# Minibinder changes against a Pedobacter lipocalin-like protein

A lone histidine stands out among the glutamates and lysines at the binding site of this target, a lipocalin-like domain-containing protein from Pedobacter. The site lies mostly on strands, and the binder is a helical minibinder of 72 residues. Every structure here is computed, and every gain, loss or tie is an estimate rather than a measurement.

Target sequence: MKKTLLIIFVAIGIHAQAQNKSLDQKLIGKWKAISKIEIEKTNGEVSETEKELYKAGEKSYEFTKKNTVIISQGYGKHKEELPAFSQANKLFLGKDNKNKTPYIVSFGQGKVKLLKTETKTKKGKNIVETEEVILIQ

Starting binder: EPVDIEEAAERFRRRYGRLAGRLTRRELERFFRDVLVGRSPESAFRRARRRYSRPSLRLFRRFLREEYGIAL

The two are predicted to dock like this:
Amino acid sequence: MKKTLLIIFVAIGIHAQAQNKSLDQKLIGKWKAISKIEIEKTNGEVSETEKELYKAGEKSYEFTKKNTVIISQGYGKHKEELPAFSQANKLFLGKDNKNKTPYIVSFGQGKVKLLKTETKTKKGKNIVETEEVILIQ
Amino acid sequence: EPVDIEEAAERFRRRYGRLAGRLTRRELERFFRDVLVGRSPESAFRRARRRYSRPSLRLFRRFLREEYGIAL
């Protein structure tokens, strides 16, 4: 048995596992934000709705090959870069994203939907919050 | 380039006074410092969603967009 070849194979395997925390290739690139819709349900009934519509060029997301997202706001005047990675159809954003609810990603002909759902209990009531972001190329 | 957090809080209070409810000057300065001086307005606002009421968050979102072009 050639131990040198076994060591190289193990090292390659470790490197490949580290690269599995990359972004979905279909997300890579620059996307214009169109809208954000936030819905709150209290005990199963809609209790709050918020909708933001973005003007052309006002807000964008750029997913990079460095496992980050660059969020641009104010027509490019304000930019921030956050850690980002994918696992299957889940997108994890921000620092300490390990303990955060991911977005579920859906693709459709030049469009991406990012959907996050979080549930909590407040004063004995079941609160379900959803956030939907629509991006286009 | 320098951001005047006290002025931001004062402008917010002046514009939204009664609508701002019980938001204190300290709370406003903390919020605007997190969003305007920090490196991530998105992360700062996400943290604010856990701390402030929805009516307050609506006013914050409107003010940031109108005054600073930050669209959350």

Changes are named by binder position. Each mutant is built on, and compared with, the best design so far, called the incumbent.

## P41V

The first mutant modeled is P41V, and it appears to leave binding about the same. The binder's Pro41, in helix 3, rests against that histidine, the target's His78. Valine gives up this contact and instead makes a backbone hydrogen bond with the target's Glu80. The exchange may be roughly even, and the starting design remains the incumbent.

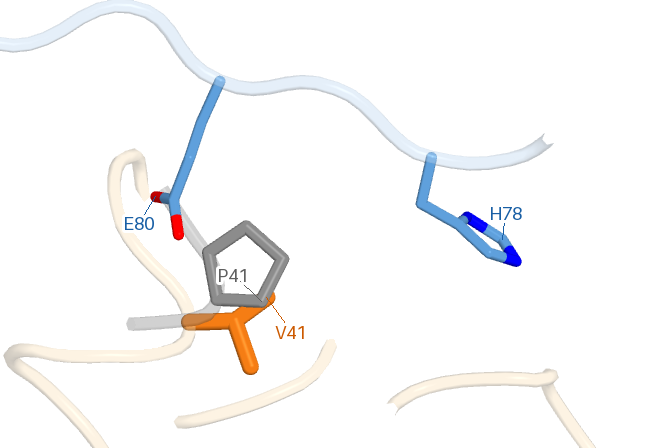
P41V beside the target's His78 and Glu80, with the old side chain gray, the new one orange and target residues blue. Here and below, any dashes link polar atoms that lie close in one sampled model; only those that persist from model to model count as bonds in the text.

## R26E and R49K

For the binder in complex with the target, R26E with R49K is predicted to reduce affinity. Position 26, in helix 2, has no lasting contact either way. Arg49, in helix 3, forms salt bridges with the target's Glu38 and Glu131, whereas lysine keeps only Glu38. The binder's Leu72 also loses a backbone hydrogen bond with the target's Tyr54. Lysine's smaller charged group may span the glutamates less well, though R26E could contribute. Neither change is kept.

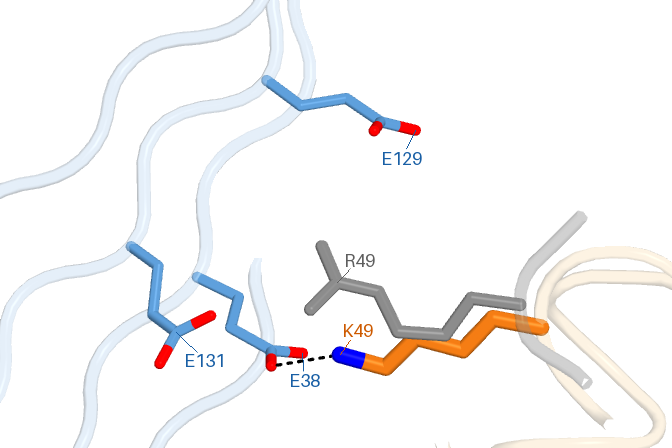
R49K with the target's Glu38, Glu129 and Glu131.

## E42P and R50L

When introduced together, E42P and R50L sharply impair predicted binding. In helix 3, the binder's Glu42 pairs with the target's Lys59, lies against Ile71, and hydrogen-bonds to Gln73 and, through backbone, to Glu80. Arg50 has no stable partner. The mutant cannot be placed reliably on the target. Proline lacks both the carboxylate and a backbone NH, making it the likelier cause, but the changes are not separated. Both are dropped.

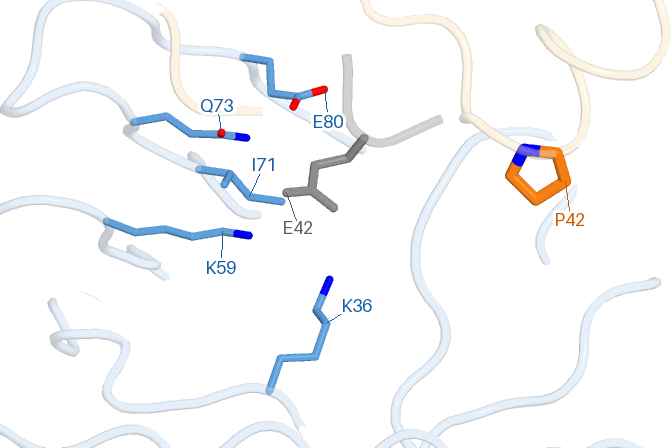
E42P laid onto the incumbent's pose, with the target's Lys59, Ile71, Gln73 and Glu80.

## R54N

Modeled next is R54N, which appears to weaken binding. From helix 4, the binder's Arg54 lies against the target's Glu40 and Glu48 and forms salt bridges with Glu40 and Glu129. Asparagine retains only the packing against Glu48. A short, neutral side chain seems a poor match for this acidic patch, and arginine stays.

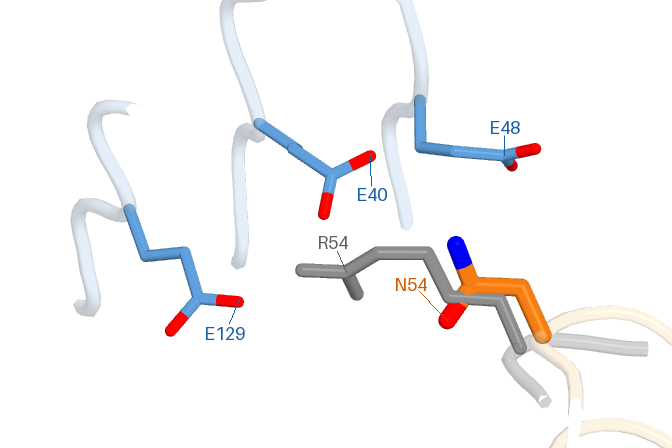
R54N with the target's Glu40, Glu48 and Glu129.

## P41K and R58H

The P41K and R58H mutant has much lower computed affinity. It replaces the proline beside the target's His78, along with a helix 4 arginine that forms salt bridges with the target's Glu48 and Glu50. No dependable binding pose emerges. Histidine is shorter than arginine and mostly uncharged, so it probably cannot sustain those pairings, although Lys41 may share the blame. The pair is discarded.

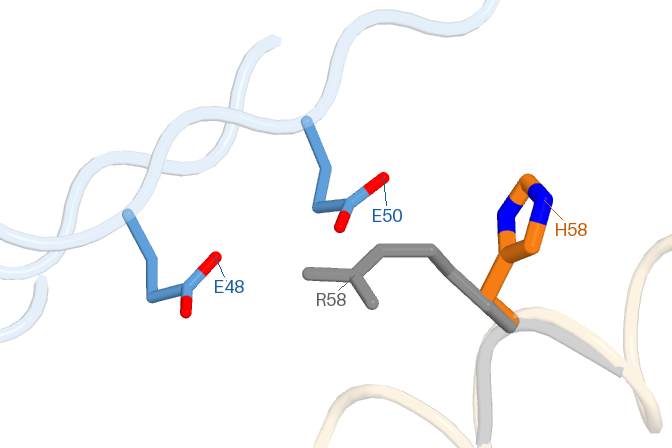
R58H laid onto the incumbent's pose, with the target's Glu48 and Glu50.

## I70H

Introducing I70H greatly impairs binding in the model. The binder's Ile70, in the C-terminal loop, packs against the target's His78. With histidine in its place, the binder's position becomes uncertain. A branched hydrocarbon may fit against the target's ring in a way that another polar ring does not. Isoleucine is retained.

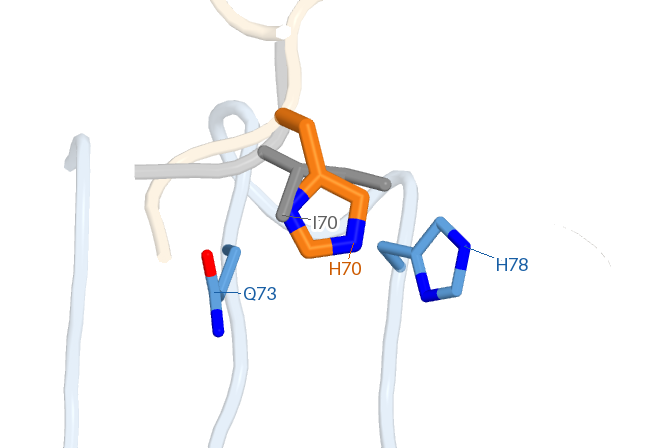
I70H laid onto the incumbent's pose, with the target's Gln73 and His78.

## R61Y

Here the change modeled is R61Y, and it appears to weaken binding severely. Arg61, in the binder's helix 4, forms salt bridges with the target's Glu38 and Glu52 and lies along Glu52, despite the like charge of the target's Lys36 nearby. The tyrosine mutant yields no trustworthy complex. Attraction to the glutamates apparently outweighs that repulsion, and a neutral ring cannot replace it. The incumbent stands.

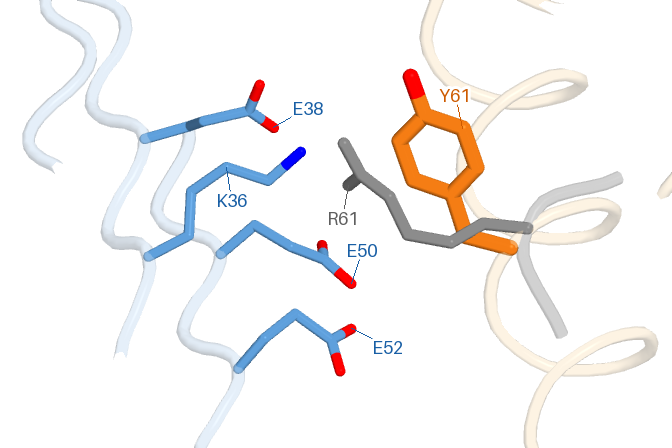
R61Y with the target's Lys36, Glu38, Glu50 and Glu52.

## R50Q and A71L

In complex with the target, the R50Q and A71L mutant is expected to lose a great deal of affinity. The binder's Arg50 has no regular contact, but Ala71, in the C-terminal loop, nestles against the target's Tyr54 and Glu58 and makes backbone hydrogen bonds with Lys59 and Gln73. The mutant finds no convincing pose. Leucine may be too large to let the backbone approach so closely, though its effect is not isolated. Neither change carries forward.

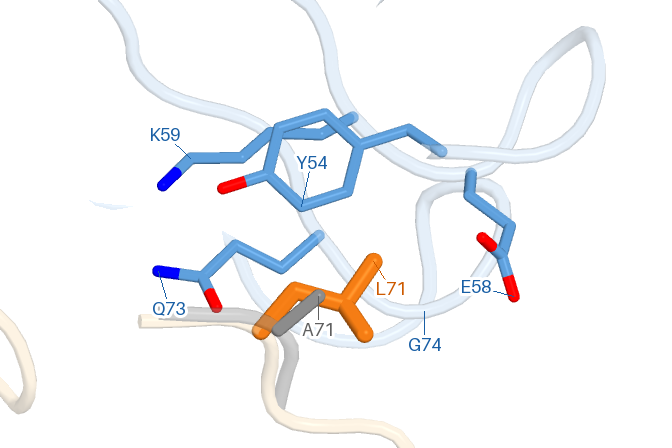
A71L with the target's Tyr54, Glu58, Lys59 and Gln73.

## R54E

Placed in this binder, R54E strongly impairs predicted binding. It puts a negative charge where arginine meets the target's Glu40, Glu48 and Glu129, and the complex is no longer modeled with confidence. Neutral asparagine costs less at this position, which suggests that glutamate adds repulsion to the loss of attraction. Arg54 remains.

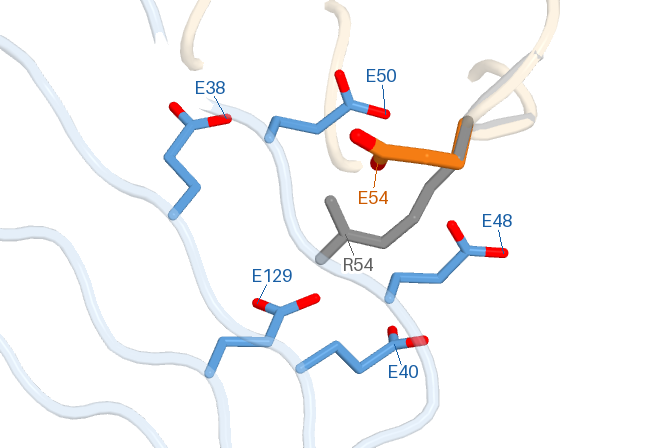
R54E laid onto the incumbent's pose, with the target's Glu40, Glu48 and Glu129.

## I70Q

This mutant models I70Q, which appears to cut binding sharply. Glutamine offers a flexible chain with a polar tip where isoleucine meets the target's His78, and no reliable pose results. As with histidine, losing a compact nonpolar surface is a plausible reason. The change is set aside.

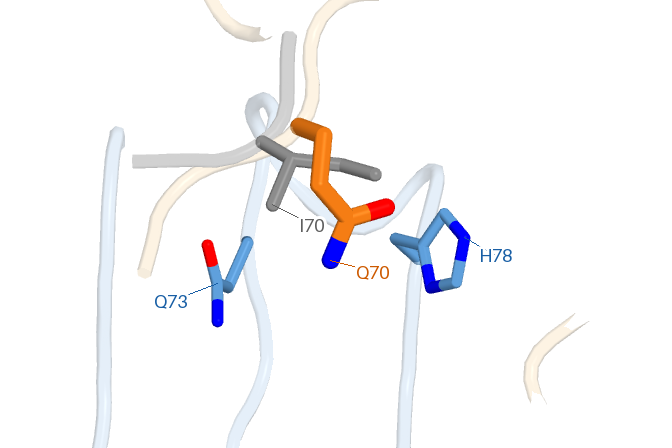
I70Q laid onto the incumbent's pose, with the target's Gln73 and His78.

## I70P

The I70P mutant shows a large fall in computed affinity, again without a well-defined complex. Proline is nonpolar, but it reaches less far toward the target's His78 and constrains a loop whose neighboring residues make backbone hydrogen bonds with the target. Taken together, the changes at position 70 suggest that isoleucine's shape matters along with its hydrophobicity, and it stays.

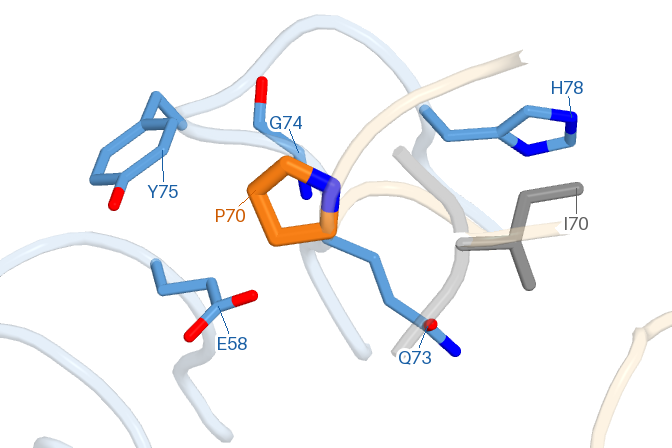
I70P laid onto the incumbent's pose, with the target's Gln73, Gly74 and His78.

## E42Y and A71M

Introduced as a pair, E42Y and A71M are predicted to impair binding heavily. Tyrosine removes the carboxylate that pairs with the target's Lys59, while methionine adds bulk where alanine sits against the target's Tyr54 and Glu58. The model cannot settle on a pose. Either change could be responsible, since both disturb residues that hold the target's Lys59 and Gln73. Both are rejected.

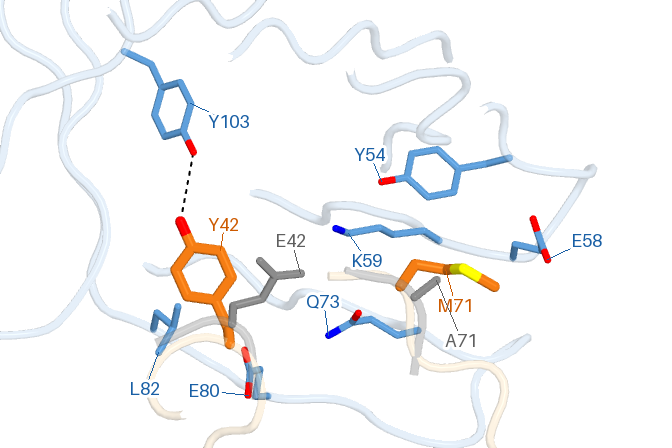
E42Y and A71M with the target's Tyr54, Glu58, Lys59, Gln73 and Glu80.

## S40R and F45W

Modeled in this case are S40R and F45W, and they appear to enhance binding. In the loop before helix 3, the binder's Ser40 hydrogen-bonds to the target's Glu80, whereas arginine packs against it. Phe45, in helix 3, has no steady contact, and tryptophan only grazes the target's Glu38.

Nearby, the binder's Ser43 gains backbone and side-chain hydrogen bonds with the target's Glu80, and the binder's Glu42 no longer presses its negative charge against that residue. This more complementary setting for Glu80 may explain the gain, but neither change can be credited alone. The mutant becomes the incumbent.

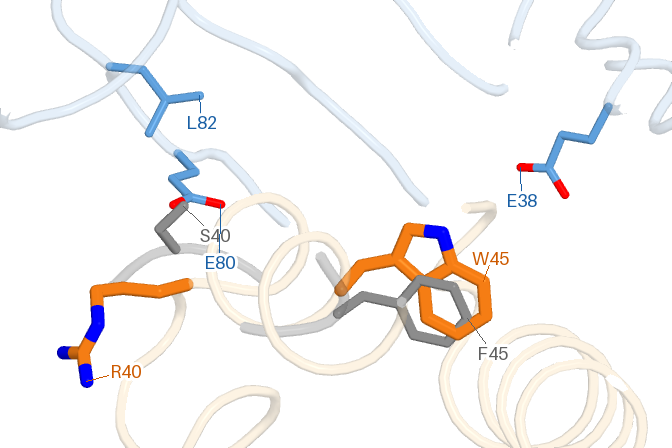
S40R and F45W with the target's Glu38, Glu80 and Leu82.

## R58N

On the new incumbent, R58N is computed to be an affinity-reducing change. Asparagine still lies against the target's Glu50 but loses arginine's salt bridges with Glu48 and Glu50. New packing between the binder's Arg46 and the target's Lys100 does not make up the difference. Charge and reach seem to matter here, consistent with the earlier mutant containing R58H. Arginine is kept.

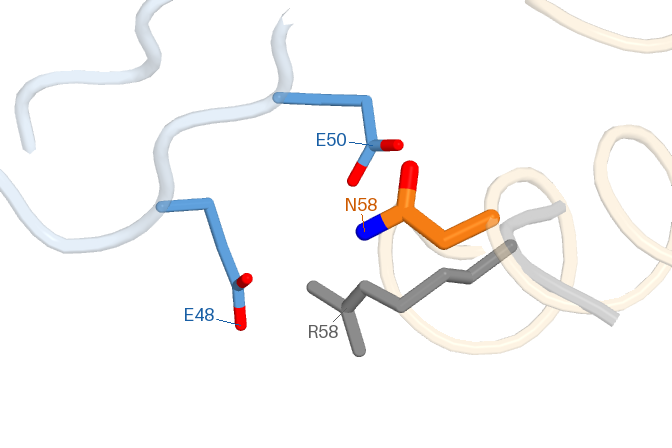
R58N with the target's Glu48 and Glu50.

## R61D and R65K

When R61D and R65K are introduced, predicted binding drops steeply. In the incumbent, Arg61 pairs with the target's Glu38, Glu50 and Glu52. Arg65, a turn further along helix 4, pairs with the target's Glu52 and Glu58 and hydrogen-bonds to the backbone of Leu53. The mutant has no credible pose. Aspartate among glutamates is the obvious suspect, but lysine keeps only the charge of Arg65 and may also cost something. Both changes are dropped.

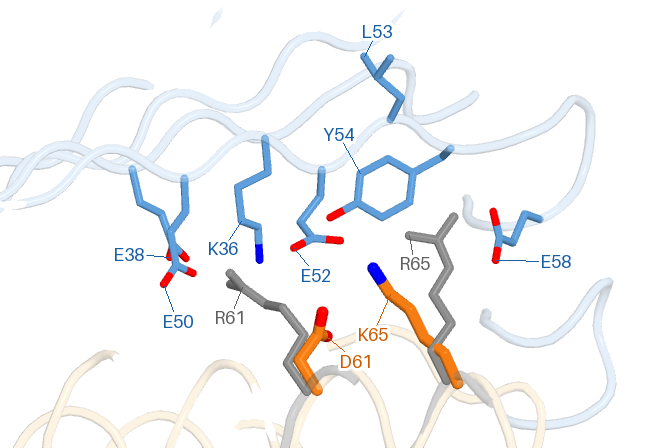
R61D and R65K laid onto the incumbent's pose, with the target's Glu38, Glu50, Glu52, Leu53 and Glu58.

## R61W and R65Q

The model next takes R61W with R65Q, and binding appears far weaker. Both of the arginines flanking the target's Glu52 become neutral, and the binder cannot be positioned with any certainty. As with R61Y, aromatic bulk seems no substitute for positive charge, though the share due to Gln65 is unknown. The incumbent is unchanged.

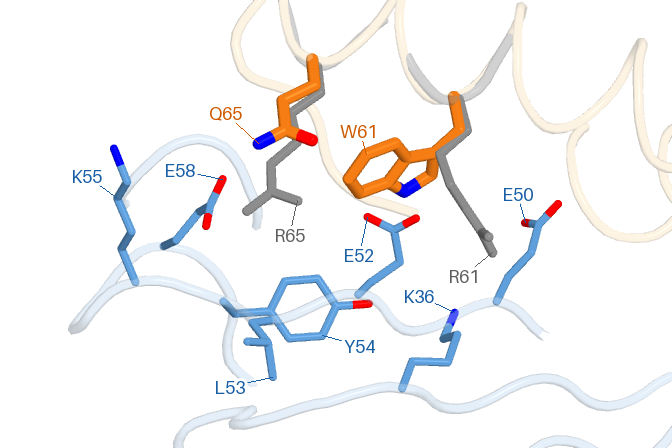
R61W and R65Q laid onto the incumbent's pose, with the target's Glu50, Glu52, Leu53 and Glu58.

## G38E

For the bound complex, G38E is predicted to be an affinity-enhancing change. The binder's position 38, in helix 2, makes no sustained contact as either glycine or glutamate. Elsewhere, the binder's Arg54 loses its salt bridge with the target's Glu129, and Arg49 comes near the like charge of the target's Lys116, so the contacts do not explain the gain. Glutamate favors helices more than glycine does and might steady the fold. G38E joins the incumbent.

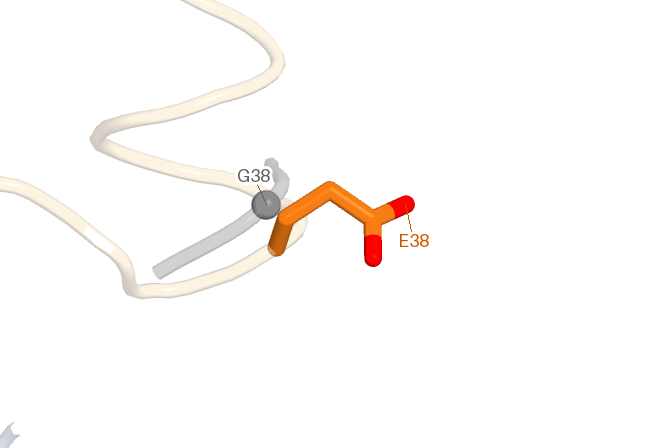
G38E, with no target residue close enough to draw.

## R46E and R61I

Added to this binder, R46E and R61I badly impair modeled binding. Arg46, in helix 3, hydrogen-bonds to the backbone of the target's Leu93 near Lys100 and Lys116, while Arg61 pairs with the target's Glu38 and Glu52. The mutant adopts a different pose, in which neither new residue holds a contact. Glutamate might seem suited to those lysines, but no such pairing appears. Losing Arg61 is a likely cause, given R61Y, and the effect of R46E alone is unknown. Neither is retained.

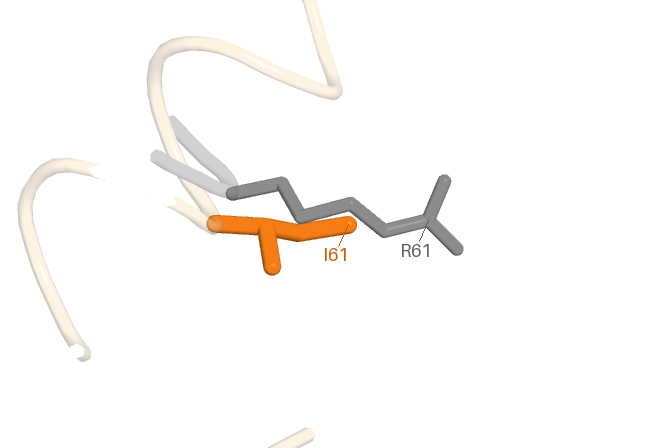
R61I with the earlier binder laid onto the mutant's pose and no target residue close enough to draw.

## R39G

With R39G modeled, binding appears essentially unaffected. The binder's position 39, in the loop before helix 3, only brushes the target's Lys79 and Glu80, whether as arginine or glycine. This arginine seems to contribute little to the interface. The incumbent stays as it is.

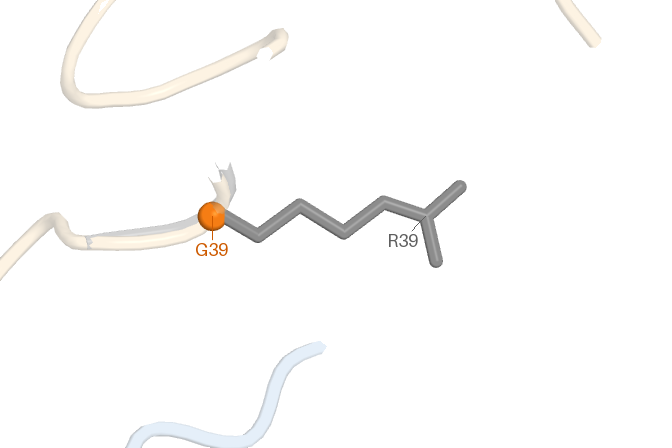
R39G, with no target residue close enough to draw.

## The resulting design

The best design carries G38E, S40R and F45W. Its predicted binding is far better than that of the starting binder, and its interface is modeled with confidence.

Final binder: EPVDIEEAAERFRRRYGRLAGRLTRRELERFFRDVLVERRPESAWRRARRRYSRPSLRLFRRFLREEYGIAL

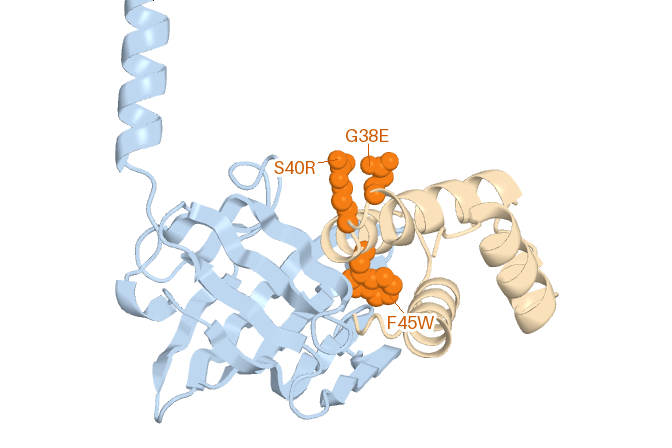
The whole final complex, with the target pale blue, the binder pale orange and the side chains that differ from the start as orange spheres.

## What the target wants

The predictions favor long, positive side chains facing the target's glutamates. In the final design, the binder's Arg54 pairs with the target's Glu38, Arg58 with Glu48 and Glu50, and Arg61 with Glu38 and Glu52. Single changes support arginine at each of these positions. The binder's Arg49 and Arg65, which pair with Glu131 and with Glu52 and Glu58 respectively, also look worth keeping, though they change only alongside other residues.

In the C-terminal loop, the models favor isoleucine at binder position 70 against the target's His78, and probably a small residue at 71, leaving the backbone free to hydrogen-bond with the target. Near the start of helix 3, they favor the binder's Glu42 paired with the target's Lys59, with Arg40 and Ser43 around the target's Glu80. The preferred design also has Trp45, which arrives together with Arg40, and glutamate at binder position 38, outside the interface. Glycine at 39 and valine at 41 are tolerated without predicted gain.

The predictions argue against neutral or acidic replacements for the helix 4 arginines that meet the target, against polar residues or proline at 70 and, less certainly, against bulk at 71 or losing the carboxylate at 42.